# A Small Helical Binder on a Bacterial DNA Ligase Domain

How does a small protein hold a surface that is greasy and strongly charged at once? The target is the ATP-dependent DNA ligase family profile domain-containing protein from Bacteria; DNA ligases seal breaks in the DNA backbone. The site mixes tryptophans, phenylalanines and prolines, which favor nonpolar contact, with lysines and arginines, which favor acidic partners. A binder has to satisfy both.

The effect of each sequence change is inferred from how a structure prediction model rates the interface, so structures and outcomes alike are computed, not measured.

Target sequence: MREVVLGPVWLMQPIPYFGEELEGDWICEPKYDGWRIQLIKCSNDEIKIFGRRLEKNPDWTKKLYYLAGKLKKILPSGTILDAELCSDNGRRFIPSLFCPNPKAKPQIFVFDIIYLNNEFLGNKKLSERKQILKKEINFEEPFYYTEFEPLKDINEALKNAIKQNHEGIIVKKLKSLYIISKDAPTATADWRKIKT

Starting binder, 83 residues: MDEEEIGELFAELEFETGDPELFSAENIDALLDAAGLDRDGRLSPEERREARRRARRILRRIRRKLGGRRSRAFRRLKRALRR

Computed backbone of the complex, before any changes:
């Protein structure tokens, strides 16, 4: 039950929406136009910040070290958050966030929680993980909770995302578990991406 | 080379050159446009040619700041821009 959190995991990936009917209860989130990021407070309280392509050893901890103080404050030990790294000046300026003298400000939208207090949460459904995330993490700038709504009509959801200048939407099944494998990301039919 | 790798090169080159204005918004735009990244390849040929001209000026600035020092990040950036 309790596990030692030492580093990054292979983050779960959406698959495209192919136009089929979606059975069960689904939610809609904005698809942020950024880089996937995981925010980690290890069991020993060390902060680690990683991208998604673990085969490339995407350790961003040093270059984004200016985020570590706040992460240490807001994260319990043994916690991994799943998020999107954006900039206040769009996707083109995300590289600037890694420079010693950034010309943009980070905006980090957190949409899932994989570990909390050394407990793997992937056996809990998405609705429960969302409740835990909102309750247990005290979000402060530049870290934001990703709001979501029940999915009613895909075409209307996509139109609203366009009005808000999002890249598209992600629709997720409320019963979706978080599946981690040791060697590669798991693609899930329970998360569907729809681009504009 | 993808966007994340180029971002790492920017960070390394700003550190190596000691030039805090090297990656201004304008220079970032020019380098990304010249590399054909993150605009989904929607640049006209004329726009890409202009971006490449501006990118070459940026590369000369980096070389000058390095002062003959070898830089793996600089070599990798040059390679990414030859396309």
């Amino acid at each position: 039950m309790r596990e030692v959190v030492l580093g990054p995991v292979w983050l779960m990936q959406p698959i495209p929406y192919f136009g089929e009917e979606l059975e069960g209860d689904w939610i809609c989130e904005p698809k942020y136009d950024g880089w996937r990021i995981q925010l980690i407070k290890c069991s020993n309280d060390e902060i680690k910040i990683f991208g998604r392509r673990l085969e490339k050893n995407p350790d961003w901890t040093k270059k984004l070290y200016y985020l570590a103080g706040k992460l240490k404050k807001i994260l319990p030990s043994g916690t991994i958050l799943d998020a999107e790294l954006c900039s206040d000046n769009g996707r083109r300026f995300i590289p600037s966030l890694f420079c010693p003298n950034p010309k943009a400000k980070p905006q980090i939208f957190v949409f899932d929680i994989i570990y909390l207090n050394n407990e793997f949460l992937g056996n809990k459904k998405l609705s429960e993980r969302k409740q835990i995330l909102k309750k247990e993490i005290n979000f402060e700038e530049p870290f934001y909770y990703t709001e979501f709504e029940p999915l009613k009509d895909i075409n209307e959801a996509l139109k609203n995302a366009i009005k808000q200048n999002h890249e598209g939407i992600i629709v997720k099944k409320l019963k979706s578990l978080y599946i981690i494998s040791k060697d590669a990301p798991t693609a899930t039919a329970d998360w569907r991406k729809i681009k504009t | 080379m993808d966007e994340e790798e180029i971002g790492e090169l920017f960070a390394e080159l700003e550190f190596e050159t000691g030039d805090p204005e090297l990656f201004s918004a304008e220079n970032i735009d020019a380098l990304l446009d010249a590399a054909g990244l993150d605009r989904d390849g929607r640049l006209s040929p004329e726009e890409r040619r202009e971006a490449r001209r501006r990118a070459r000026r940026i590369l000369r600035r980096i070389r000058r700041k390095l002062g003959g020092r070898r830089s793996r990040a600089f070599r990798r950036l040059k390679r990414a821009l030859r396309r």

Two binder helices and the loop between them face the target. In helix 1, binder Phe10 packs against target Pro95, and binder Ala11 against target Lys63 and Phe98. In helix 2, binder Ile28 covers target Phe93 and Ser96. Acidic binder residues surround this core and pair with basic target residues. This starting design is the first baseline.

## Helix 1 and Helix 2 Across the Phe93–Phe98 Surface

Trial 1 combines p.Asp2Glu, p.Ala11Ser, p.Ile28Val and p.Asp29Ser. Owing to these four mutations, the complex is predicted to weaken greatly, and the baseline stands. Before the change, binder Asp2 forms salt bridges with target Arg53 and Lys56, while binder Asp29 pairs with target Arg92 and also bonds to it through its backbone. Afterward the model settles on no trustworthy placement, so the new contacts cannot be read. The substitutions are mild in size, and nothing here shows which one matters.

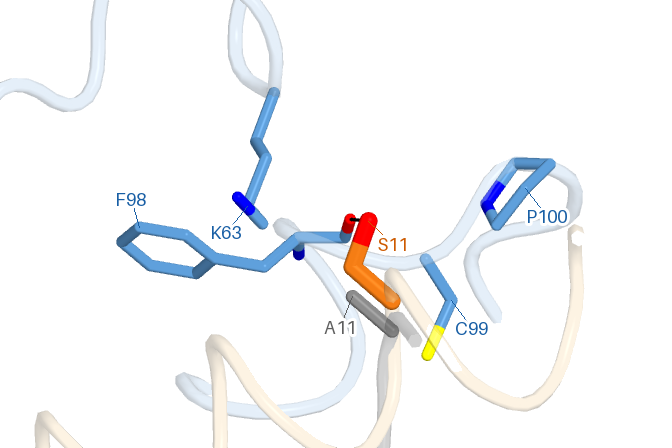
Close-up of p.Ala11Ser near target Lys63, Phe98, Cys99 and Pro100, with the old side chain gray, the new one orange and the target blue. In every panel, a dashed line is a polar contact in that particular model; only those that persist from model to model count as bonds in the text.

Trial 2 makes one mutation in helix 1, p.Gly7Ala. It appears to improve binding to the target, by a plain margin in the prediction, and the variant becomes the baseline. Glycine 7 of the binder only grazes target Pro95 and Phe98. Alanine packs against both and also reaches target Trp35, probably because its methyl group adds nonpolar surface. Elsewhere, the backbone of binder Leu37 gains a hydrogen bond to target Arg92.

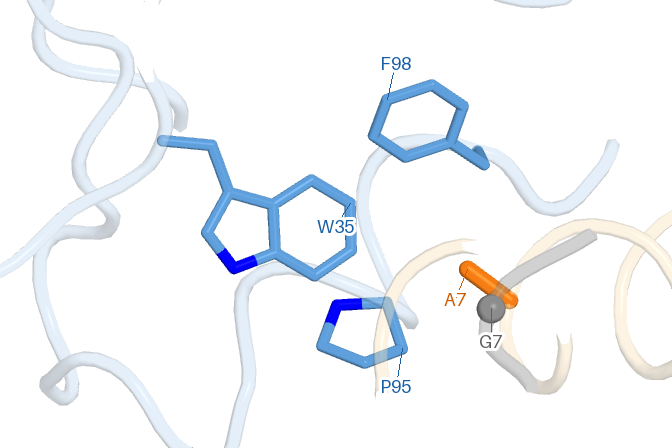
Close-up of p.Gly7Ala beside target Trp35, Pro95 and Phe98.

Trial 3 changes the neighboring helix 1 residue, p.Ile6Gln. Regarding the target, this variant is predicted to be a far worse binder than the baseline, which is kept. Binder Ile6 has no lasting contact with the target, and the model gives no reliable view of Gln6. The contacts therefore leave the size of the drop unexplained.

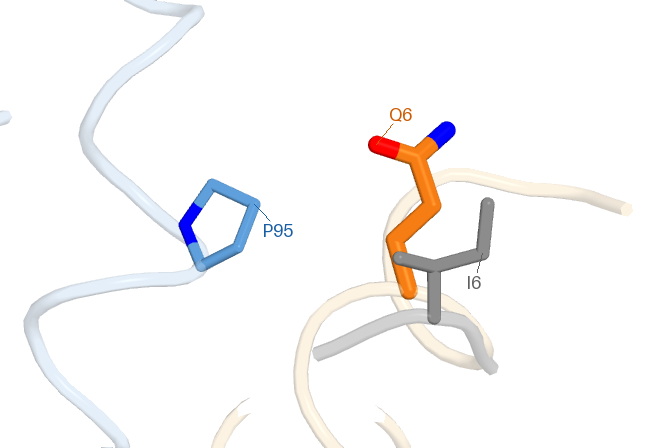
Close-up of p.Ile6Gln, with target Pro95 drawn.

## Helix 1 and the Loop Around Pro100 to Lys103

Trial 4 joins p.Glu4Arg, p.Glu14Leu and p.Phe15Asn in helix 1 to p.Pro20Phe in the following loop. Predicted binding to the target after these mutations is much reduced, and the baseline is unchanged. In that baseline, binder Glu4 packs on target Trp35 and Trp60, Glu14 packs on target Pro100 and Asn101 and hydrogen-bonds to the Asn101 backbone, and Pro20 rests on Asn101. Leucine's side chain cannot make Glu14's hydrogen bond, which may contribute, but the variant's pose is too uncertain to divide the blame.

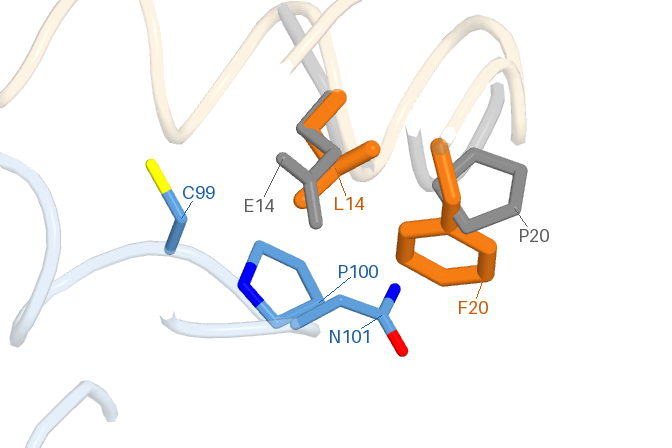
Close-up of p.Pro20Phe and p.Glu14Leu near target Cys99, Pro100 and Asn101, with the variant laid onto the earlier design's pose.

Trial 5 combines p.Glu14Leu, p.Pro20Arg, p.Glu21Ala and p.Asp33Phe. The variant loses affinity in the prediction, plainly though not drastically, and is not carried forward. This time the pose is readable, and it shifts. Binder Leu14 and Arg20 both pack on target Pro100, but the salt bridges from Glu21 to target Lys103 and from Asp33 to target Arg92 are gone, as expected when uncharged side chains replace acids. Binder Glu8 gains contact with target Trp60 and Glu12 pairs with target Lys63, while Phe10 leaves target Pro95 and Ala25 leaves target Phe93. The gains apparently don't cover the losses.

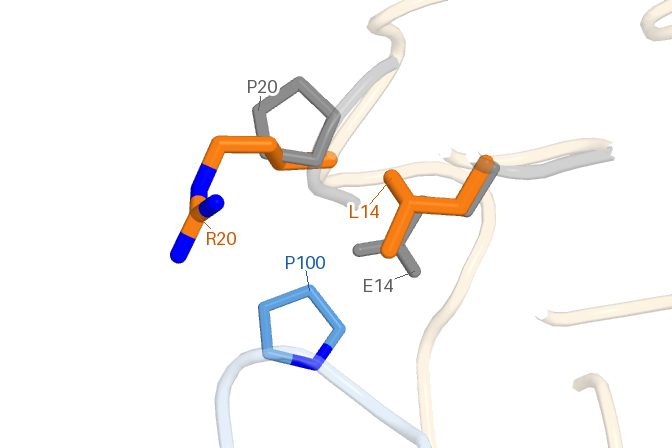
Close-up of p.Glu14Leu and p.Pro20Arg at target Pro100, with the old binder laid onto the new pose.

Trial 6 brings together p.Asp2Pro, p.Phe10Tyr, p.Pro20Ala and p.Asp29Glu. Owing to this set, the complex is expected to weaken greatly, so the baseline remains. Binder Phe10 normally packs on target Pro95; tyrosine keeps the ring but adds a polar hydroxyl, possibly a poor match for that nonpolar contact. The p.Asp29Glu mutation preserves the negative charge facing target Arg92. With no dependable pose, none of the four can be singled out.

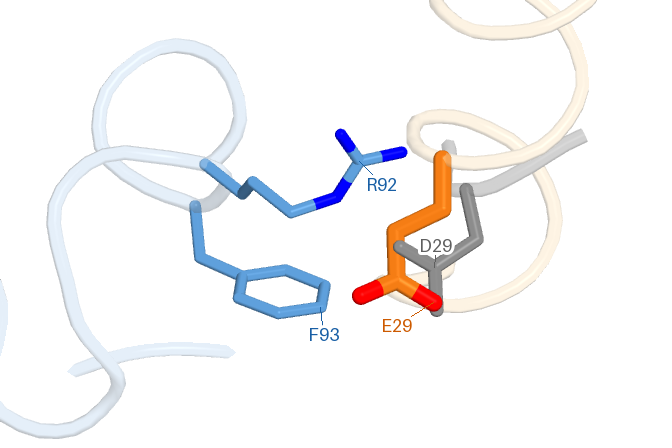
Close-up of p.Asp29Glu near target Arg92 and Phe93, with the variant laid onto the earlier design's pose.

Trial 7 holds p.Ala7Ile and p.Glu14Phe in helix 1, with p.Ala25Val and p.Ala30Glu in helix 2. Together they appear to impair binding to the target severely, according to the model, and the baseline holds. Binder Ala7 already packs on target Trp35, Pro95 and Phe98, and Ala25 on target Phe93. Bulkier side chains at these two places may crowd the contact, though the variant's interface cannot be resolved. Binder Ala30 has no steady target contact to lose.

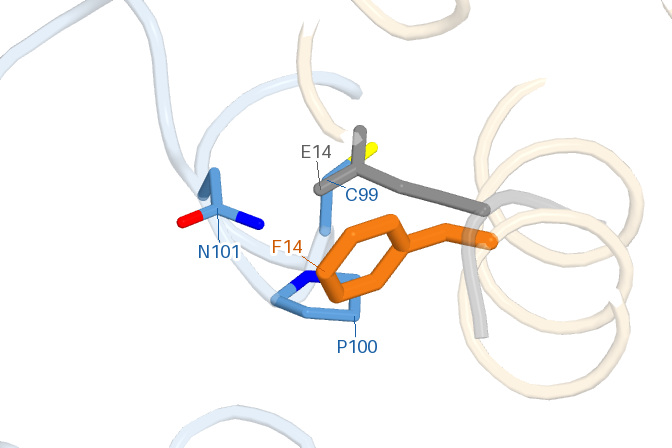
Close-up of p.Glu14Phe near target Cys99, Pro100 and Asn101, with the variant laid onto the earlier design's pose.

Trial 8 makes a single loop mutation, p.Glu21Lys. Regarding the target, the variant is predicted to be a worse binder than the baseline, by a plain margin, and is set aside. Binder Glu21 forms a salt bridge with target Lys103; lysine puts like charge against like, which probably explains why that contact disappears. Binder Glu14 picks up Lys103 instead, and Glu12 pairs with target Lys63. On helix 2 and just beyond it, Ile28 loses target Phe93, and Leu37 and Arg39 lose their contacts with target Arg92.

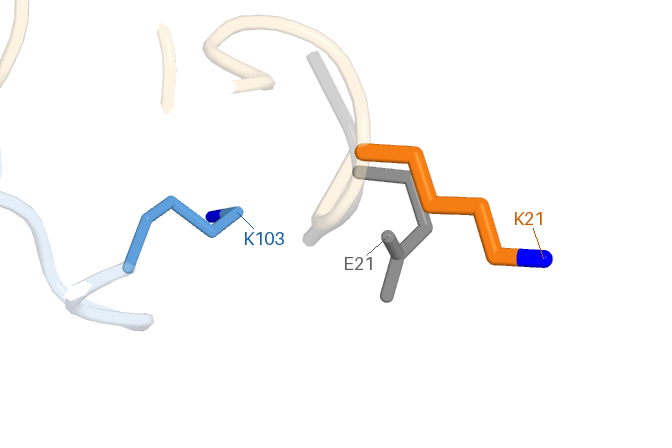
Close-up of p.Glu21Lys and target Lys103.

Trial 9 combines p.Ile6Leu, p.Ala7Gly, p.Glu14Tyr and p.Leu32Glu. Predicted binding to the target after these changes is much reduced, and the baseline stays. One part is familiar: p.Ala7Gly undoes the mutation isolated in Trial 2, so lost nonpolar contact at position 7 likely accounts for some of the drop. The rest cannot be assigned among Leu6, Tyr14 and Glu32, the last replacing a leucine that packs on target Arg92, because the model commits to no clear pose.

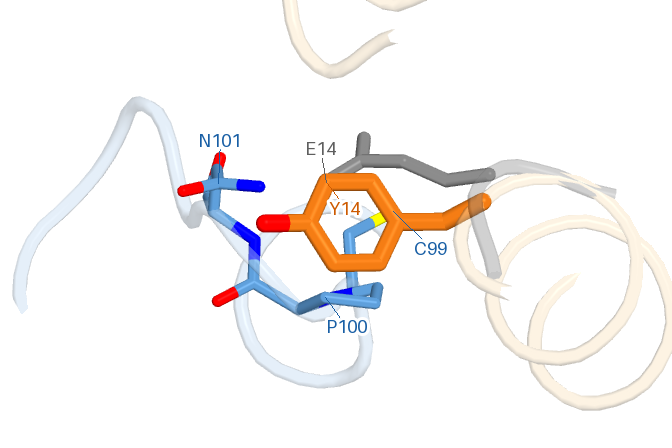
Close-up of p.Glu14Tyr near target Cys99, Pro100 and Asn101, with the variant laid onto the earlier design's pose.

## The Binder's Amino-Terminal End

Trial 10 changes only the loop residue before helix 1, p.Asp2Asn. The variant keeps its affinity in the prediction, and with no gain to carry forward, the baseline is retained. Binder Asp2 makes salt bridges with target Arg53 and Lys56. Asparagine has no charge to make them and merely grazes Arg53, yet the outcome hardly moves, which suggests that this pair of bridges contributes little.

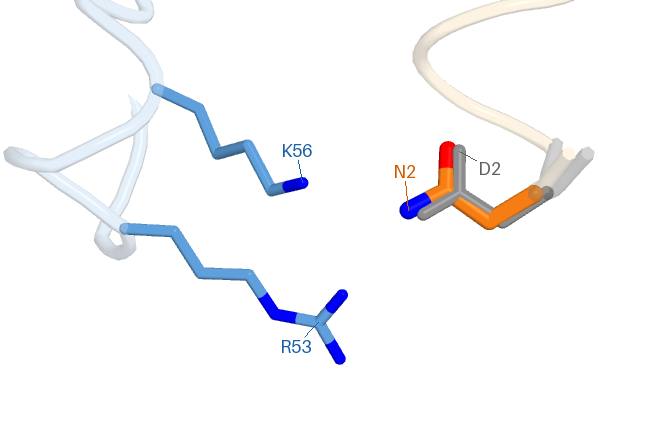
Close-up of p.Asp2Asn beside target Arg53 and Lys56.

Trial 11 unites p.Glu4Phe, p.Phe10Tyr, p.Glu14Leu and p.Arg39Gly. Owing to these mutations, the complex weakens greatly in the prediction, leaving the baseline in place. An aromatic residue at binder position 4 might seem suited to target Trp35 and Trp60, but no confident arrangement shows it there. Removing two acids, Glu4 and Glu14, from a binder that faces a basic surface is a plausible cost. Binder Arg39 sits near target Arg92, like charge by like charge, and also packs on it; its change to glycine cannot be judged in this company.

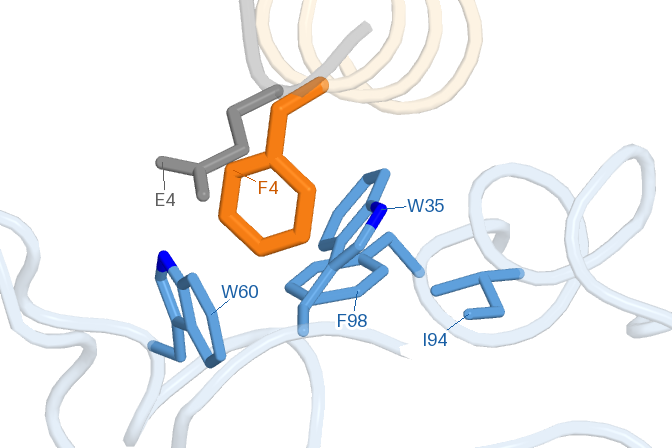
Close-up of p.Glu4Phe near target Trp35, Trp60, Ile94 and Phe98, with the variant laid onto the earlier design's pose.

Trial 12 groups p.Glu3Asp, p.Phe10Gln, p.Glu21Leu and p.Ile28Gln. The set appears to impair binding to the target severely, by the model's estimate, and is dropped. Binder Phe10 and Ile28 pack on target Pro95 and on target Phe93 and Ser96; polar glutamine is probably a weaker partner for such surfaces. Binder Glu3, which bridges to target Arg91 and packs on Trp35, keeps its charge as aspartate but becomes shorter. The individual shares remain unknown, since the variant's contacts are not reliable.

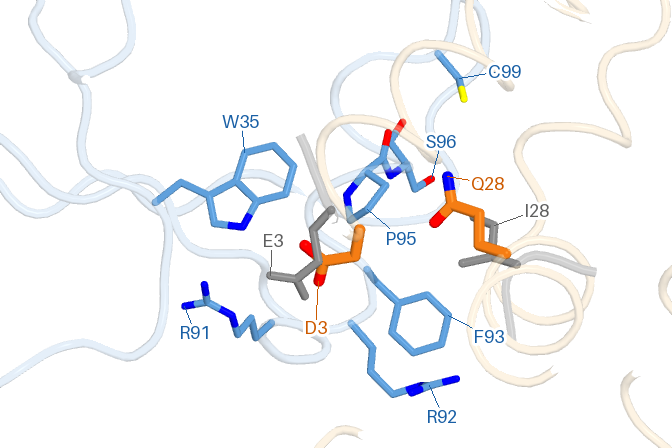
Close-up of p.Ile28Gln and p.Glu3Asp, with target Trp35, Arg91, Phe93, Pro95 and Ser96 among the residues drawn and the variant laid onto the earlier design's pose.

## The Interhelix Loop and the Lys63–Pro100 Groove

Trial 13 is one loop mutation, p.Pro20Glu. Regarding the target, it is predicted to give a far worse binder than the baseline, which is kept. Binder Pro20 packs on target Asn101, and its backbone hydrogen-bonds to target Lys103. An acid close to a lysine sounds attractive, but here it apparently does not replace the compact, nonpolar proline. The model offers no sure pose to show more.

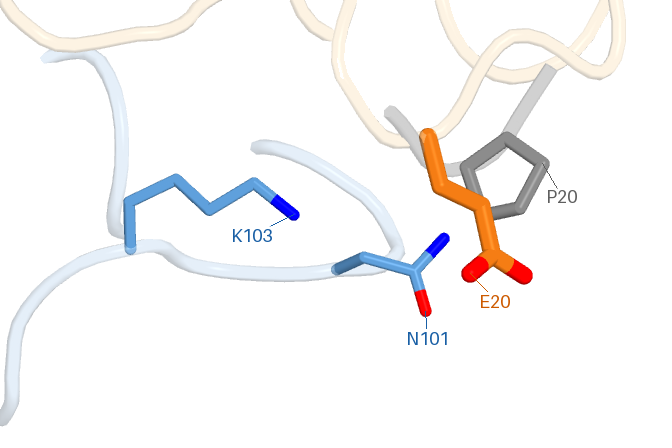
Close-up of p.Pro20Glu near target Asn101 and Lys103.

Trial 14 combines p.Glu14Gln, p.Glu21Arg, p.Phe23Asn and p.Asp33Ser. Predicted binding to the target after these mutations is much reduced, and the baseline is unaltered. Three acids disappear at once, a likely handicap beside target Lys103 and Arg92. In the loop, binder Phe23 also gives up an aromatic ring that packs on target Cys99. The pose is too uncertain to separate these effects.

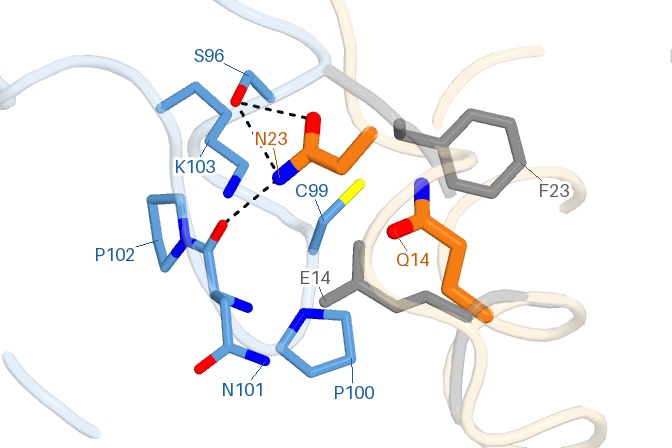
Close-up of p.Phe23Asn and p.Glu14Gln, with target Ser96, Cys99, Pro100, Asn101 and Lys103 among the residues drawn.

Trial 15 places a large residue in helix 1, p.Ala11Trp. The variant loses a great deal of affinity in the prediction, and the baseline remains. Tryptophan does find partners, packing on target Lys63, Cys99 and Pro100, but the contact with target Phe98 is lost. So are Glu14's hydrogen bond to the Asn101 backbone, Pro20's packing on Asn101 and Glu21's salt bridge with Lys103. The bulk probably disturbs its surroundings, and new contacts from binder Glu5 and Glu8 to target Lys56 and Trp60 do not compensate.

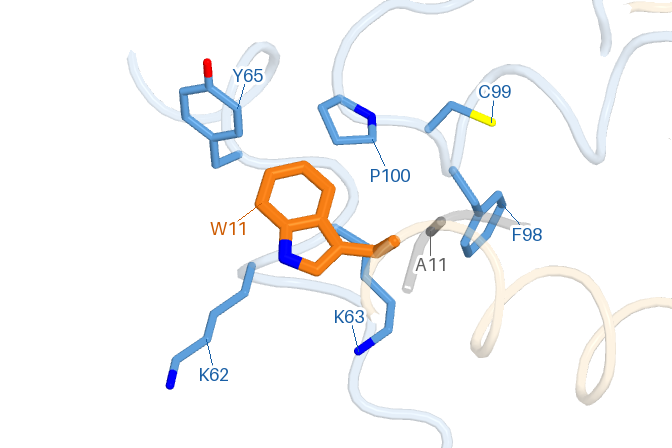
Close-up of p.Ala11Trp near target Lys63, Phe98, Cys99 and Pro100.

Trial 16 combines p.Ile6Gln, p.Ala11Ser and p.Phe15Arg in helix 1 with p.Asp29Ala in helix 2. Owing to this set, the complex strengthens plainly in the prediction, and the variant becomes the baseline. Binder Gln6 now packs on target Trp35, Arg15 on target Pro100, and Ala29 on target Arg92 and Phe93. Binder Ser11 keeps contact with target Lys63 and hydrogen-bonds to the Phe98 backbone, something alanine's side chain cannot do and a possible part of the gain. Binder Glu8 also pairs with target Lys63. Yet p.Ile6Gln alone fares far worse in Trial 3, so the benefit belongs to the combination.

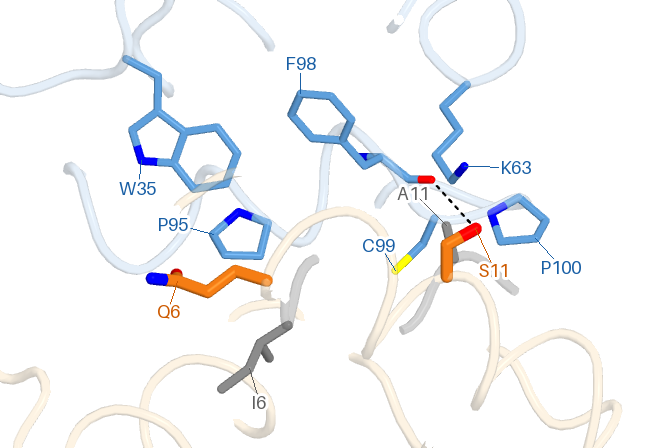
Close-up of p.Ala11Ser and p.Ile6Gln, with target Trp35, Lys63, Pro95 and Phe98 among the residues drawn.

## Helix 2 at Arg92

Trial 17 makes one mutation in helix 2, p.Asp33Gln. It appears to impair binding to the target severely, in the model's view, and the baseline stays. Binder Asp33 forms a salt bridge with target Arg92, and since Asp29 has become alanine, it is the acid left to do so. Glutamine is similar in polarity but uncharged, so losing this bridge is a likely cause, even though the variant's own pose is unclear.

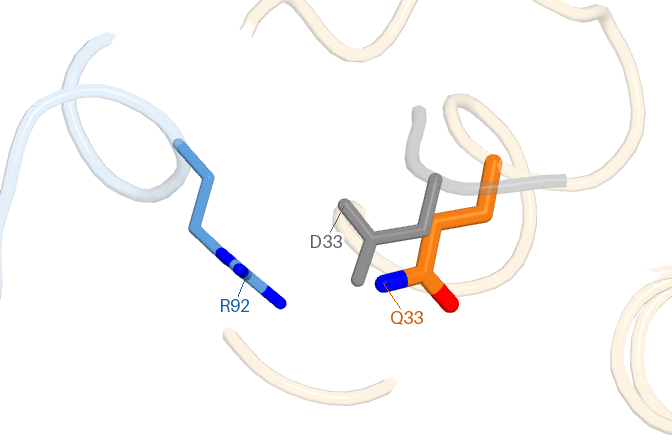
Close-up of p.Asp33Gln and target Arg92.

## The Assembled Interface

The best design overall is the Trial 16 variant, carrying p.Ile6Gln, p.Gly7Ala, p.Ala11Ser, p.Phe15Arg and p.Asp29Ala. It is predicted to bind far better than the starting design, with a confident interface.

Final binder: MDEEEQAELFSELERETGDPELFSAENIAALLDAAGLDRDGRLSPEERREARRRARRILRRIRRKLGGRRSRAFRRLKRALRR

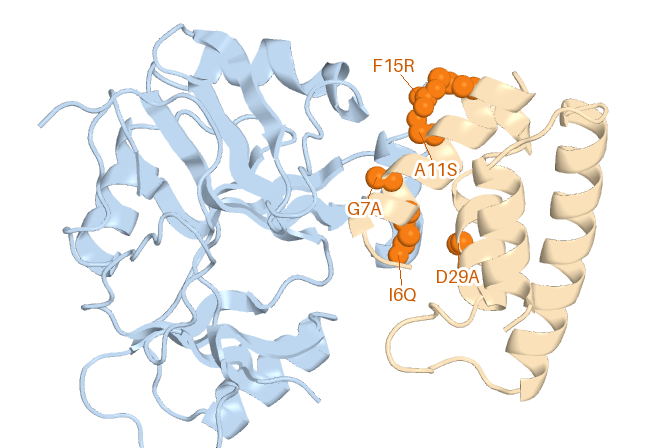
The whole final complex, with the target pale blue, the binder pale orange and the side chains that differ from the start as orange spheres.

## What This Target Wants from a Binder

The predictions favor a nonpolar core framed by well-placed acids. At position 7, alanine is the clearest lesson: it beats glycine on its own, against target Trp35 and Phe98. Position 11 favors a small residue; serine belongs to the best design, while tryptophan alone is strongly disfavored. Phe10 and Ile28 appear best left nonpolar, though their replacements were tried only in groups.

Among the acids, Asp33 facing target Arg92 and Glu21 facing target Lys103 have the firmest support, because single mutations there lower the prediction. Glu14, beside target Pro100 and Asn101, is probably worth keeping too, although every change to it came with others. Asp2 is more forgiving, since asparagine does about as well. In the loop, Pro20 is best kept.

Glutamine at 6, arginine at 15 and alanine at 29 are favored as a set with serine at 11, not as separate rules. What to avoid is bulk at position 11, lysine facing Lys103, and the loss of the acid at Arg92. One loose end remains: binder Arg39 lies near target Arg91 and Lys195, and binder Asp40 near target Glu167, like charges that no trial examines in isolation.